# Tuning an antibody against a Tindallia anti-sigma factor antagonist

Target sequence, possibly one domain of the protein: MNYEIQNGVLTFKFQYNPTASNINEFLKYMYQIIDTKEIYDEVVMDFSEVQYVDSTGITFLIGIYRYLSKMKKSFRIINARKEIVDLFEIVNMTNLFQVNY

Starting antibody Fv: VH: EVQLVESGGGLVQPGGSLRLSCAASGFTISNYEMHWVRQAPGKGLEWVASISVLFRLDYYADSVKGRFTISADTSKNTAYLQMNSLRAEDTAVYYCARTAGALSLDRYLGYWGQGTLVTVSS VL: DIQMTQSPSSLSASVGDRVTITCRASQSIGNYLAWYQQKPGKAPKLLIYSASTLQSGVPSRFSGSRSGTDFTLTISSLQPEDFATYYCQQGYILNGGIFTFGQGTKVEIK

Predicted starting complex, target first:
């Protein structure tokens, strides 16, 4: 997982699918970066290399969204494939934050 | 074997403070949501607070917000409920409970302790 | 906040009767509803989660169903050990992180 902060946006690019096998490592890495002293108002997750998300992956994303909301930061997903966007709509995640193709 | 053992209940005066402990065994508390649920004598279940160490999230019922604090000590595998500014209506059996899974859309309490009684009386 | 309205508050039934308890959510919670049984002096016990999934070790006479925001717990043939108070609960993660219990239904055996 790579990140950048540019123009007030912290972007994470996922190189692996977020699943039960890697979620704890993702959380540790992301929280170290989220708690950085650099200034940003939005977190974006780039799903261009993500092919699927299991139920653990879904709750991971919701958990990050909830934490960022408490920190007064916005959250969205970009470059998600159609199957993933459809899944997020079925489980009503798109009511919480934007998920874009 | 999953076990949750509450302690720290007792008699306390209104305005006083008390700290409840929930000692967990058979699992690592940082991988689950830990909850406090209370039941006043002759009344129903009332959710009080929850903590997710993994997500750095805590939540509170409106009735206790600002007075109660949930926390966890992962080195002792123990969750706590710090109760300040206690009122008579806080009199209840306090249960510690854990979700049945690590992370899910459906959050339900598969494991419960035996409860500890808190009595707030003059 | 999501409110869970449970009915009836109490009921009496005979051994062998079919018993139905309902719980209504004030807004959509999907299938994310749990049912608990509590006997006097004991901690609650999980019966059903995800509206209709039976917890391991729970007798098959218990079942759950959903129609929209209305949820039903059914005991197909009431047994003497089913004397208890039953609670519904929502903890749907998309609804702001809080849990809500119904007020409970006391089932008495005639």
């Amino acid at each position: 997982m790579n990140y950048e902060i540019q123009n007030g946006v912290l972007t994470f690019k996922f190189q692996y699918n977020p699943t039960a096998s890697n979620i704890n490592e993702f959380l540790k890495y992301m929280y170290q970066i989220i708690d950085t002293k650099e200034i940003y108002d939005e977190v974006v997750m780039d799903f261009s290399e993500v092919q699927y998300v299991d139920s653990t992956g879904i709750t991971f994303l919701i958990g990050i969204y909830r934490y960022l909301s408490k920190m007064k930061k916005s959250f969205r997903i970009i470059n998600a494939r159609k199957e993933i966007v459809d899944l997020f709509e079925i489980v009503n995640m798109t009511n919480l934050f934007q998920v874009n193709y | 074997e999953v076990q949750l053992v509450e302690s720290g209940g007792g008699l306390v005066q209104p305005g006083g403070s008390l700290r409840l402990s929930c000692a967990a065994s058979g699992f690592t508390i940082s991988n689950y949501e830990m909850h406090w649920v209370r039941q006043a004598p002759g009344k129903g279940l009332e959710w009080v607070a929850s903590i997710s160490v993994l997500f750095r999230l805590d939540y509170y019922a409106d009735s206790v917000k600002g007075r109660f604090t949930i926390s966890a000590d992962t080195s002792k595998n123990t969750a706590y409920l710090q109760m300040n500014s206690l009122r008579a209506e806080d009199t209840a059996v306090y249960y510690c409970a854990r979700t049945a899974g690590a992370l899910s859309l459906d959050r339900y309490l598969g494991y419960w302790g035996q409860g500890t009684l808190v009595t707030v009386s003059s | 906040d999501i409110q869970m309205t449970q009915s009836p508050s109490s009921l009496s039934a005979s051994v062998g009767d079919r018993v139905t308890i309902t719980c209504r959510a004030s807004q959509s919670i999907g299938n994310y509803l749990a049912w608990y049984q509590q006997k006097p002096g004991k901690a609650p016990k999980l019966l059903i989660y995800s509206a209709s999934t039976l917890q391991s070790g729970v007798p098959s006479r218990f079942s759950g169903s959903r129609s929209g925001t209305d949820f039903t717990l059914t005991i197909s043939s009431l047994q003497p050990e089913d004397f208890a108070t039953y609670y519904c609960q929502q903890g749907y993660i998309l609804n702001g992180g809080i849990f809500t219990f119904g007020q409970g239904t006391k089932v008495e055996i005639k």

The site on this anti-sigma factor antagonist was mostly helical. Heavy-chain CDR-H2 lay across target Leu27, Tyr31, Phe60 and Tyr67, and reached the charged Asp35, Arg66 and Lys70. CDR-H3 met target Ile23, Ile58 and Thr59, while light-chain CDR-L3 covered target Ile62, Asn92 and Leu96. Residues are numbered sequentially along each chain, not by an antibody scheme.

All structures and outcomes here were computed, and none was confirmed by experiment. Each mutant was made from, and compared with, the best design so far, called the template.

## CDR-H2 and the charged side of the site

The first mutant carried heavy-chain R56T/Y59L. Arg56 had rested against target Tyr31 and Tyr67 and formed a salt bridge with Asp35, whereas Tyr59 only grazed target Arg66. The mutant was a much poorer predicted binder and could not be placed reliably on the target. Threonine is short and uncharged, so losing the salt bridge was a plausible cause, although Y59L may have contributed.

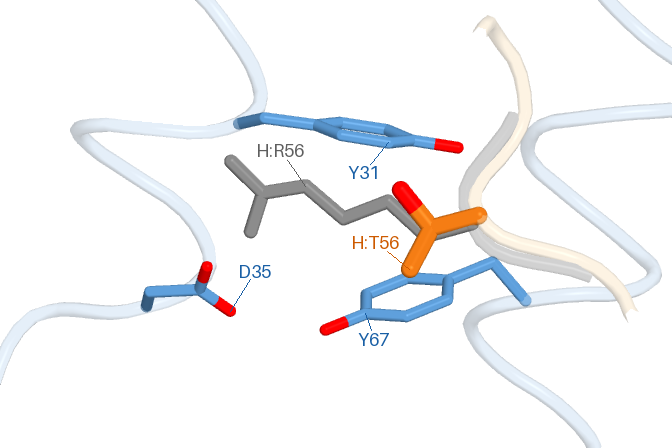
Heavy-chain R56T, laid onto the template's pose, with the old side chain in gray, the new one in orange, and target Tyr31, Asp35 and Tyr67 in blue. The close-ups each come from a single predicted structure, whose polar contacts are dashed; the text follows the consensus of the predictions, so the two can differ.

Heavy-chain N31D/R56K changed the same arginine, along with an asparagine that brushed target Asn24. This mutant was expected to be a stronger binder and became the template. Lys56 kept the salt bridge and both tyrosine contacts, and added a backbone hydrogen bond to target Lys70. Asp31 made no lasting contact, and heavy-chain Leu103 loosened from target Thr59. A long, positive side chain seemed to suit position 56, but the gain could not be assigned to either change alone.

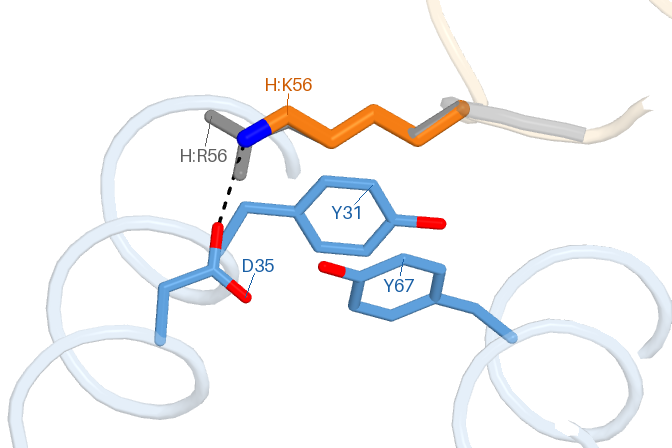
Heavy-chain R56K beside target Tyr31, Asp35 and Tyr67.

Next came heavy-chain L57V/D58L. Leu57 had lain against target Arg66 and Tyr67, and Asp58 had paired with target Lys70. Predicted binding fell sharply, and no dependable pose emerged. Valine has less reach than leucine, and leucine cannot replace aspartate in a salt bridge, so either change could have been responsible.

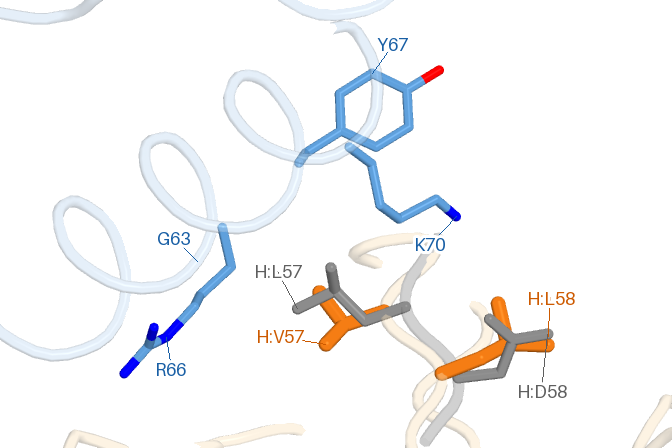
Heavy-chain L57V/D58L, laid onto the template's pose, with target Gly63, Arg66, Tyr67 and Lys70.

## CDR-H3 and the light-chain loops

Heavy-chain L103K was combined with light-chain L94F. Leu103 had only skimmed target Thr59 and Gly63. Leu94 had nestled among target Ile62, Asn92 and Leu96, with a backbone hydrogen bond to Arg66. The result was a poorer predicted binder, and the template stayed. Phe94 gained target Val91 and Met93 but gave up Ile62 and the hydrogen bond, while Lys103 made only glancing contacts. Heavy-chain Arg107 also came close to target Arg66, a like charge. The larger ring may have shifted CDR-L3, though the lysine could share the blame.

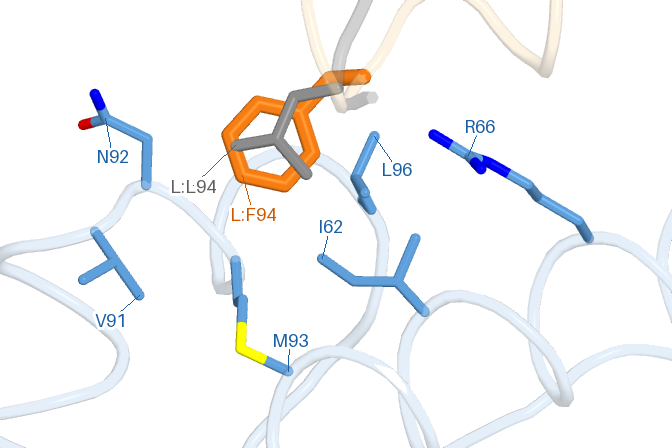
Light-chain L94F among target Ile62, Arg66, Val91, Asn92, Met93 and Leu96.

Heavy-chain G110D and light-chain T53S altered two residues that had no consistent contact with the target. Together they gave a better predicted binder, and both were carried forward. Neither new residue engaged the target. However, heavy-chain Leu103 now met target Ile23 and made a backbone hydrogen bond to Thr59, and heavy-chain Leu105 reached target Ser55. An indirect adjustment of CDR-H3 was possible, but the contacts did not reveal how it arose or which change mattered.

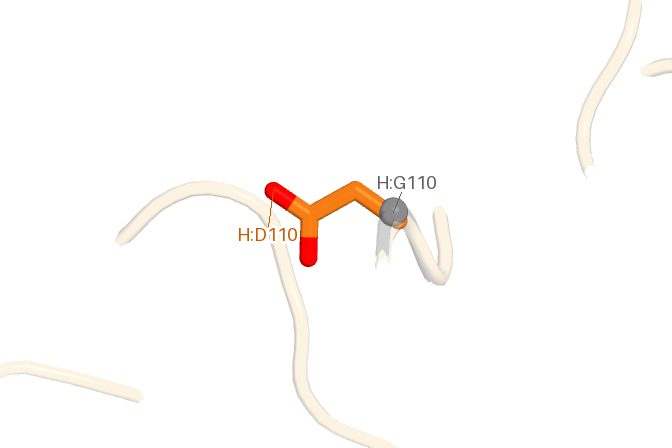
Heavy-chain G110D, with no target residue near enough to be drawn.

## Around target Leu27, Gly63 and Asn92

In heavy-chain L54I/L57Q, the replaced residues were Leu54, which touched target Leu27, and Leu57, on target Arg66 and Tyr67. This mutant was expected to be a far weaker binder, and its position on the target was uncertain. Polar glutamine may have been a poor substitute for leucine's hydrophobic surface, but the different branching of Ile54 could also have mattered.

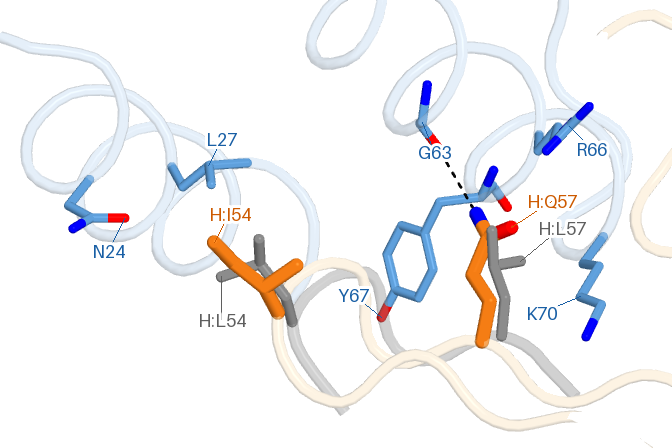
Heavy-chain L54I/L57Q with target Asn24, Leu27, Gly63, Arg66, Tyr67 and Lys70.

Light-chain Y92G removed a side chain that hydrogen-bonded to target Asn92. On its own, the change made a poorer predicted binder. Gly92 held no stable contact, and nearby light-chain Leu94 lost its packing against target Leu96. The tyrosine probably both supplied a polar contact and helped hold the loop in place.

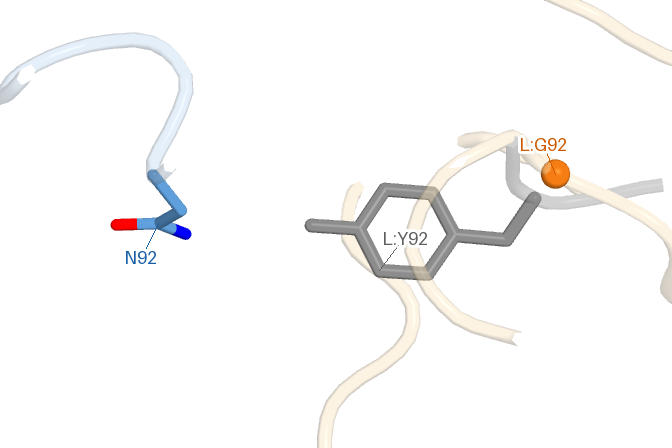
Light-chain Y92G next to target Asn92.

Heavy-chain F55Y/L57E again replaced the leucine on target Arg66 and Tyr67, this time together with Phe55. That ring had sat among target Leu27, Thr59, Phe60 and Gly63, and the residue made a backbone hydrogen bond to target Tyr31. A much poorer predicted binder resulted, with no trustworthy pose to inspect. Both changes put polar groups where nonpolar ones had packed, and any attraction between glutamate and target Arg66 or Lys70 apparently did not compensate.

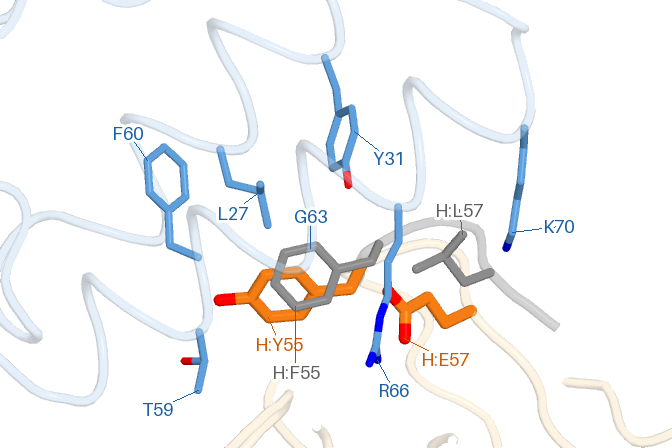
Heavy-chain F55Y/L57E with target Leu27, Tyr31, Thr59, Phe60, Gly63, Arg66 and Lys70.

Light-chain G96M added a side chain where glycine had only brushed target Arg66. The mutant was a better predicted binder and took over as the template. Met96 stretched across target Thr59, Ile62 and Gly63. Light-chain Leu94 gained target Met93, although light-chain Ile93 lost its backbone hydrogen bond to target Arg66. A glycine such as target Gly63 leaves a hollow on a helix surface, and the flexible, nonpolar methionine probably helped fill it.

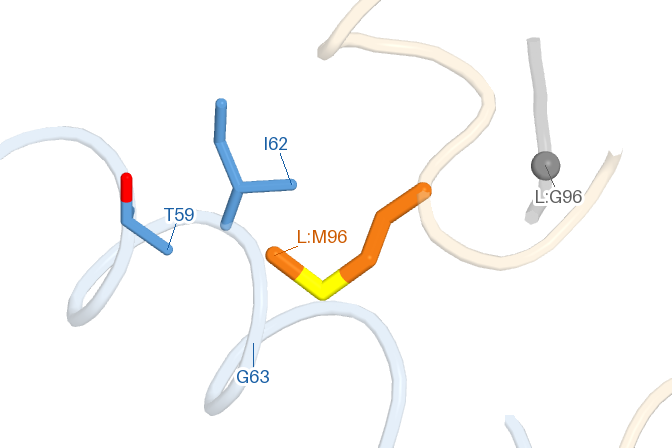
Light-chain G96M, with the earlier binder laid onto the new pose, beside target Thr59, Ile62 and Gly63.

Heavy-chain F55Y was then tried alone, adding a hydroxyl to the ring that lay among target Leu27, Thr59, Phe60 and Gly63. It was expected to be a much weaker binder. Tyr55 kept most of the old contacts but lost target Thr59. CDR-H3 shifted too: heavy-chain Leu103 left target Ile23 and Thr56, and heavy-chain Leu105 traded target Ser55 for Thr59. This largely nonpolar pocket seemed to accommodate the hydroxyl only at the expense of neighboring packing.

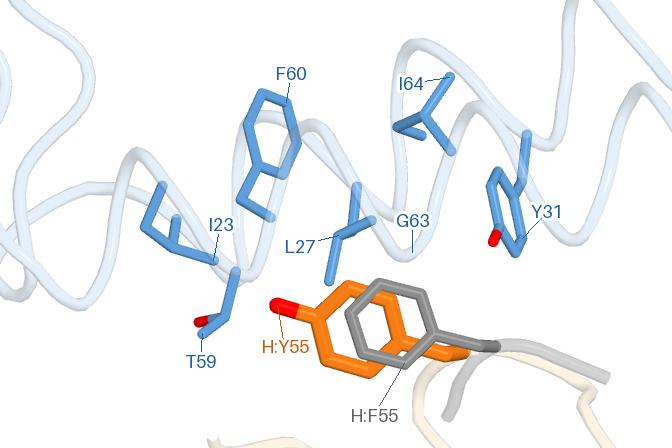
Heavy-chain F55Y among target Ile23, Leu27, Tyr31, Thr59, Phe60, Gly63 and Ile64.

## CDR-H2 and CDR-L3 on either side of target Arg66

Heavy-chain L57Y came with light-chain Y92D. The leucine had contacted target Arg66 and Tyr67, and the tyrosine had bonded to target Asn92. Modelled binding was far weaker. Tyr57 leaned on target Arg66 and hydrogen-bonded to it but lost Tyr67, while Asp92 merely grazed target Arg66. Heavy-chain Lys56 and light-chain Leu94 both lost their backbone hydrogen bonds to the target. The new polar contact probably could not repay these losses across both loops.

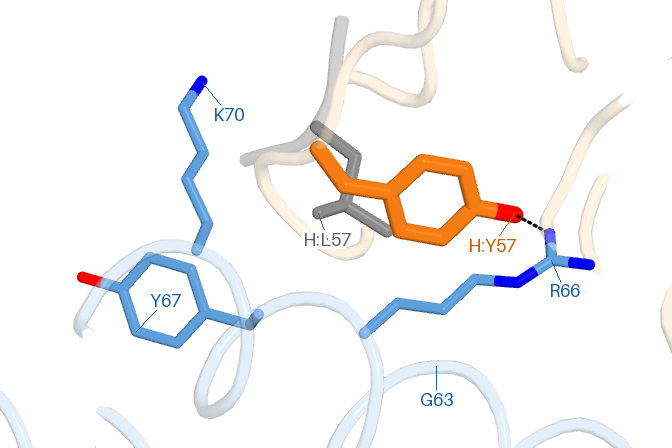
Heavy-chain L57Y with target Gly63, Arg66, Tyr67 and Lys70.

Another mutant joined heavy-chain K56T to light-chain I93G. Lys56 had engaged target Tyr31, Asp35, Tyr67 and Lys70, and Ile93 had pressed against target Ile62. The pair made a far poorer predicted binder. Thr56 retained target Tyr67 and the backbone bond to Lys70, but lost Tyr31 and the Asp35 salt bridge. Gly93 scarcely reached target Ile62, and light-chain Tyr92 lost its hydrogen bond. This agreed with a preference for length and positive charge at position 56, although threonine was never tested alone.

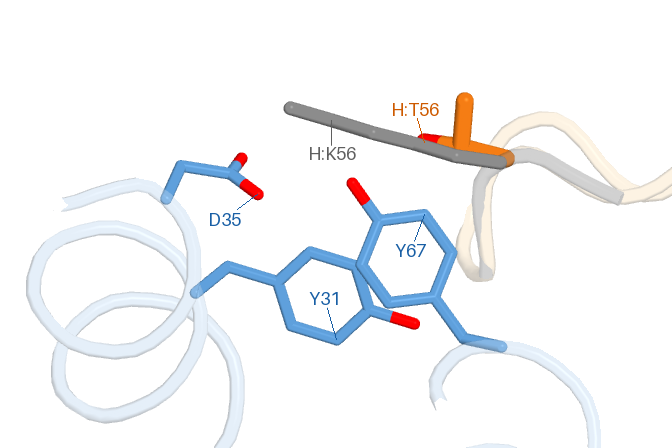
Heavy-chain K56T beside target Tyr31, Asp35 and Tyr67.

Light-chain Y92L/L94W replaced the tyrosine bonded to target Asn92 and the leucine lodged among target Ile62, Asn92, Met93 and Leu96. Binding was expected to be much weaker. Leu92 found no steady partner, and Trp94 kept only target Leu96 and the backbone bond to Arg66. Like phenylalanine before it, tryptophan lost target Ile62, suggesting that aromatic bulk fitted poorly here. The missing tyrosine probably cost something as well.

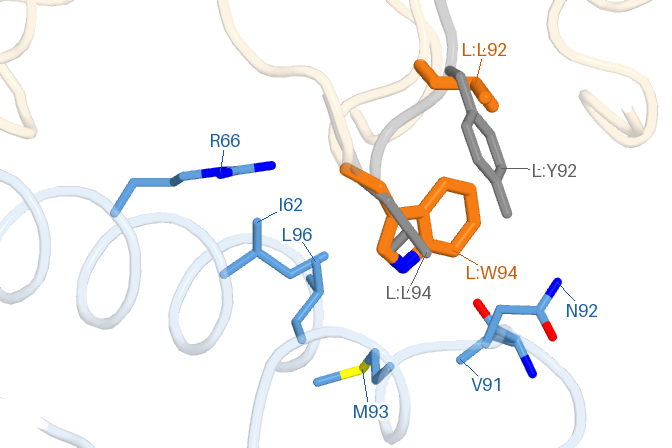
Light-chain Y92L/L94W with target Ile62, Arg66, Val91, Asn92, Met93 and Leu96.

Heavy-chain L57F changed only the leucine lying on target Arg66 and Tyr67. It proved a much poorer predicted binder. Phe57 kept target Arg66 but lost Tyr67, as tyrosine had, and heavy-chain Lys56 again lost its backbone bond to target Lys70. Since phenylalanine is also hydrophobic, leucine's size and shape seemed to matter at this position.

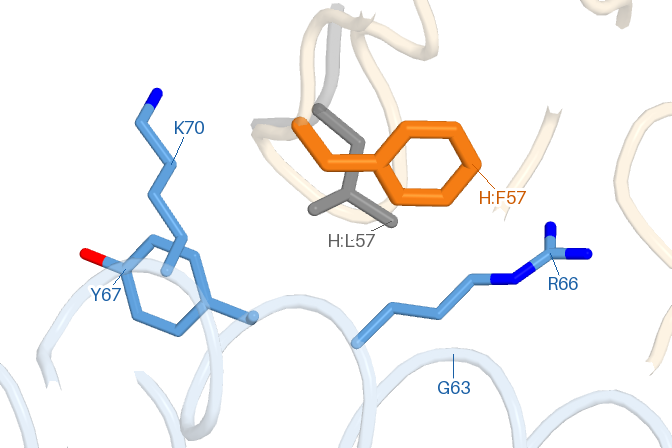
Heavy-chain L57F with target Gly63, Arg66, Tyr67 and Lys70.

Heavy-chain A102P and light-chain I93P put a proline into each CDR3. Ala102 had lightly touched target Thr59, and Ile93 had rested on target Ile62. This mutant was expected to be a far weaker binder and was set aside. Pro102 made no persistent contact, and Pro93 exchanged target Ile62 for a backbone hydrogen bond to Arg66. Light-chain Leu94 lost its own bond to that arginine and its contact with target Met93, while heavy-chain Arg107 approached the like-charged target Arg66. Proline restricts the backbone, so either change may have distorted its loop.

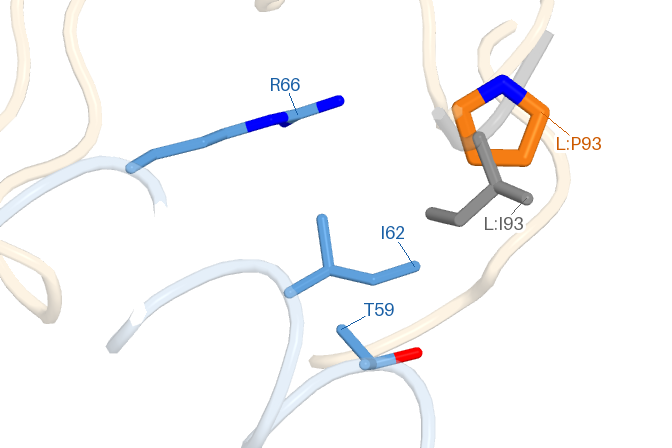
Light-chain I93P with target Thr59, Ile62 and Arg66.

## The whole interface

The best design carried heavy-chain N31D/R56K/G110D and light-chain T53S/G96M. It was a far better predicted binder than the starting antibody, and its interface was modelled with confidence.

Final sequence: VH: EVQLVESGGGLVQPGGSLRLSCAASGFTISDYEMHWVRQAPGKGLEWVASISVLFKLDYYADSVKGRFTISADTSKNTAYLQMNSLRAEDTAVYYCARTAGALSLDRYLDYWGQGTLVTVSS VL: DIQMTQSPSSLSASVGDRVTITCRASQSIGNYLAWYQQKPGKAPKLLIYSASSLQSGVPSRFSGSRSGTDFTLTISSLQPEDFATYYCQQGYILNMGIFTFGQGTKVEIK

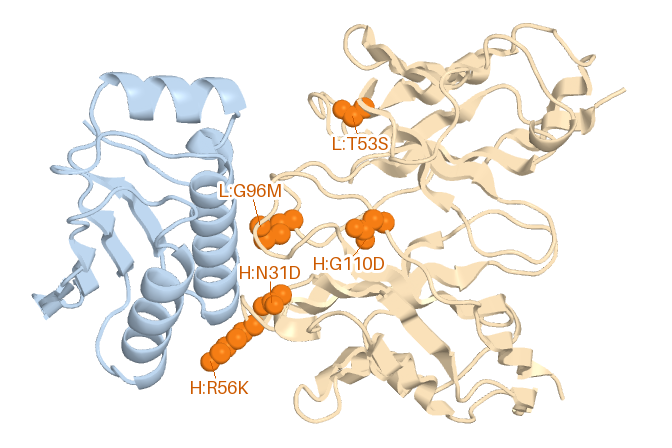
The whole final complex, with the target in pale blue, the binder in pale orange, and side chains that differ from the start as orange spheres.

On the heavy chain, the predictions favored a closely fitted CDR-H2. This meant phenylalanine at 55 in the pocket by target Leu27 and Phe60, a long positive side chain such as lysine at 56 facing target Asp35, and leucine at 57 against target Arg66 and Tyr67. Heavy-chain Leu54, Leu103 and Leu105 supplied further packing and Asp58 paired with target Lys70, though none of these was changed alone.

On the light chain, they favored tyrosine at 92 to bond with target Asn92, branched aliphatic residues at 93 and 94 around target Ile62, and methionine at 96 over target Gly63. That methionine was the only gain traceable to a single change.

The clearest things to avoid were tyrosine at heavy-chain 55, phenylalanine at heavy-chain 57 and glycine at light-chain 92. With less certainty, the paired changes argued against other replacements of heavy-chain Leu57, removal of either salt bridge, aromatic bulk at light-chain 94, and proline at heavy-chain 102 or light-chain 93.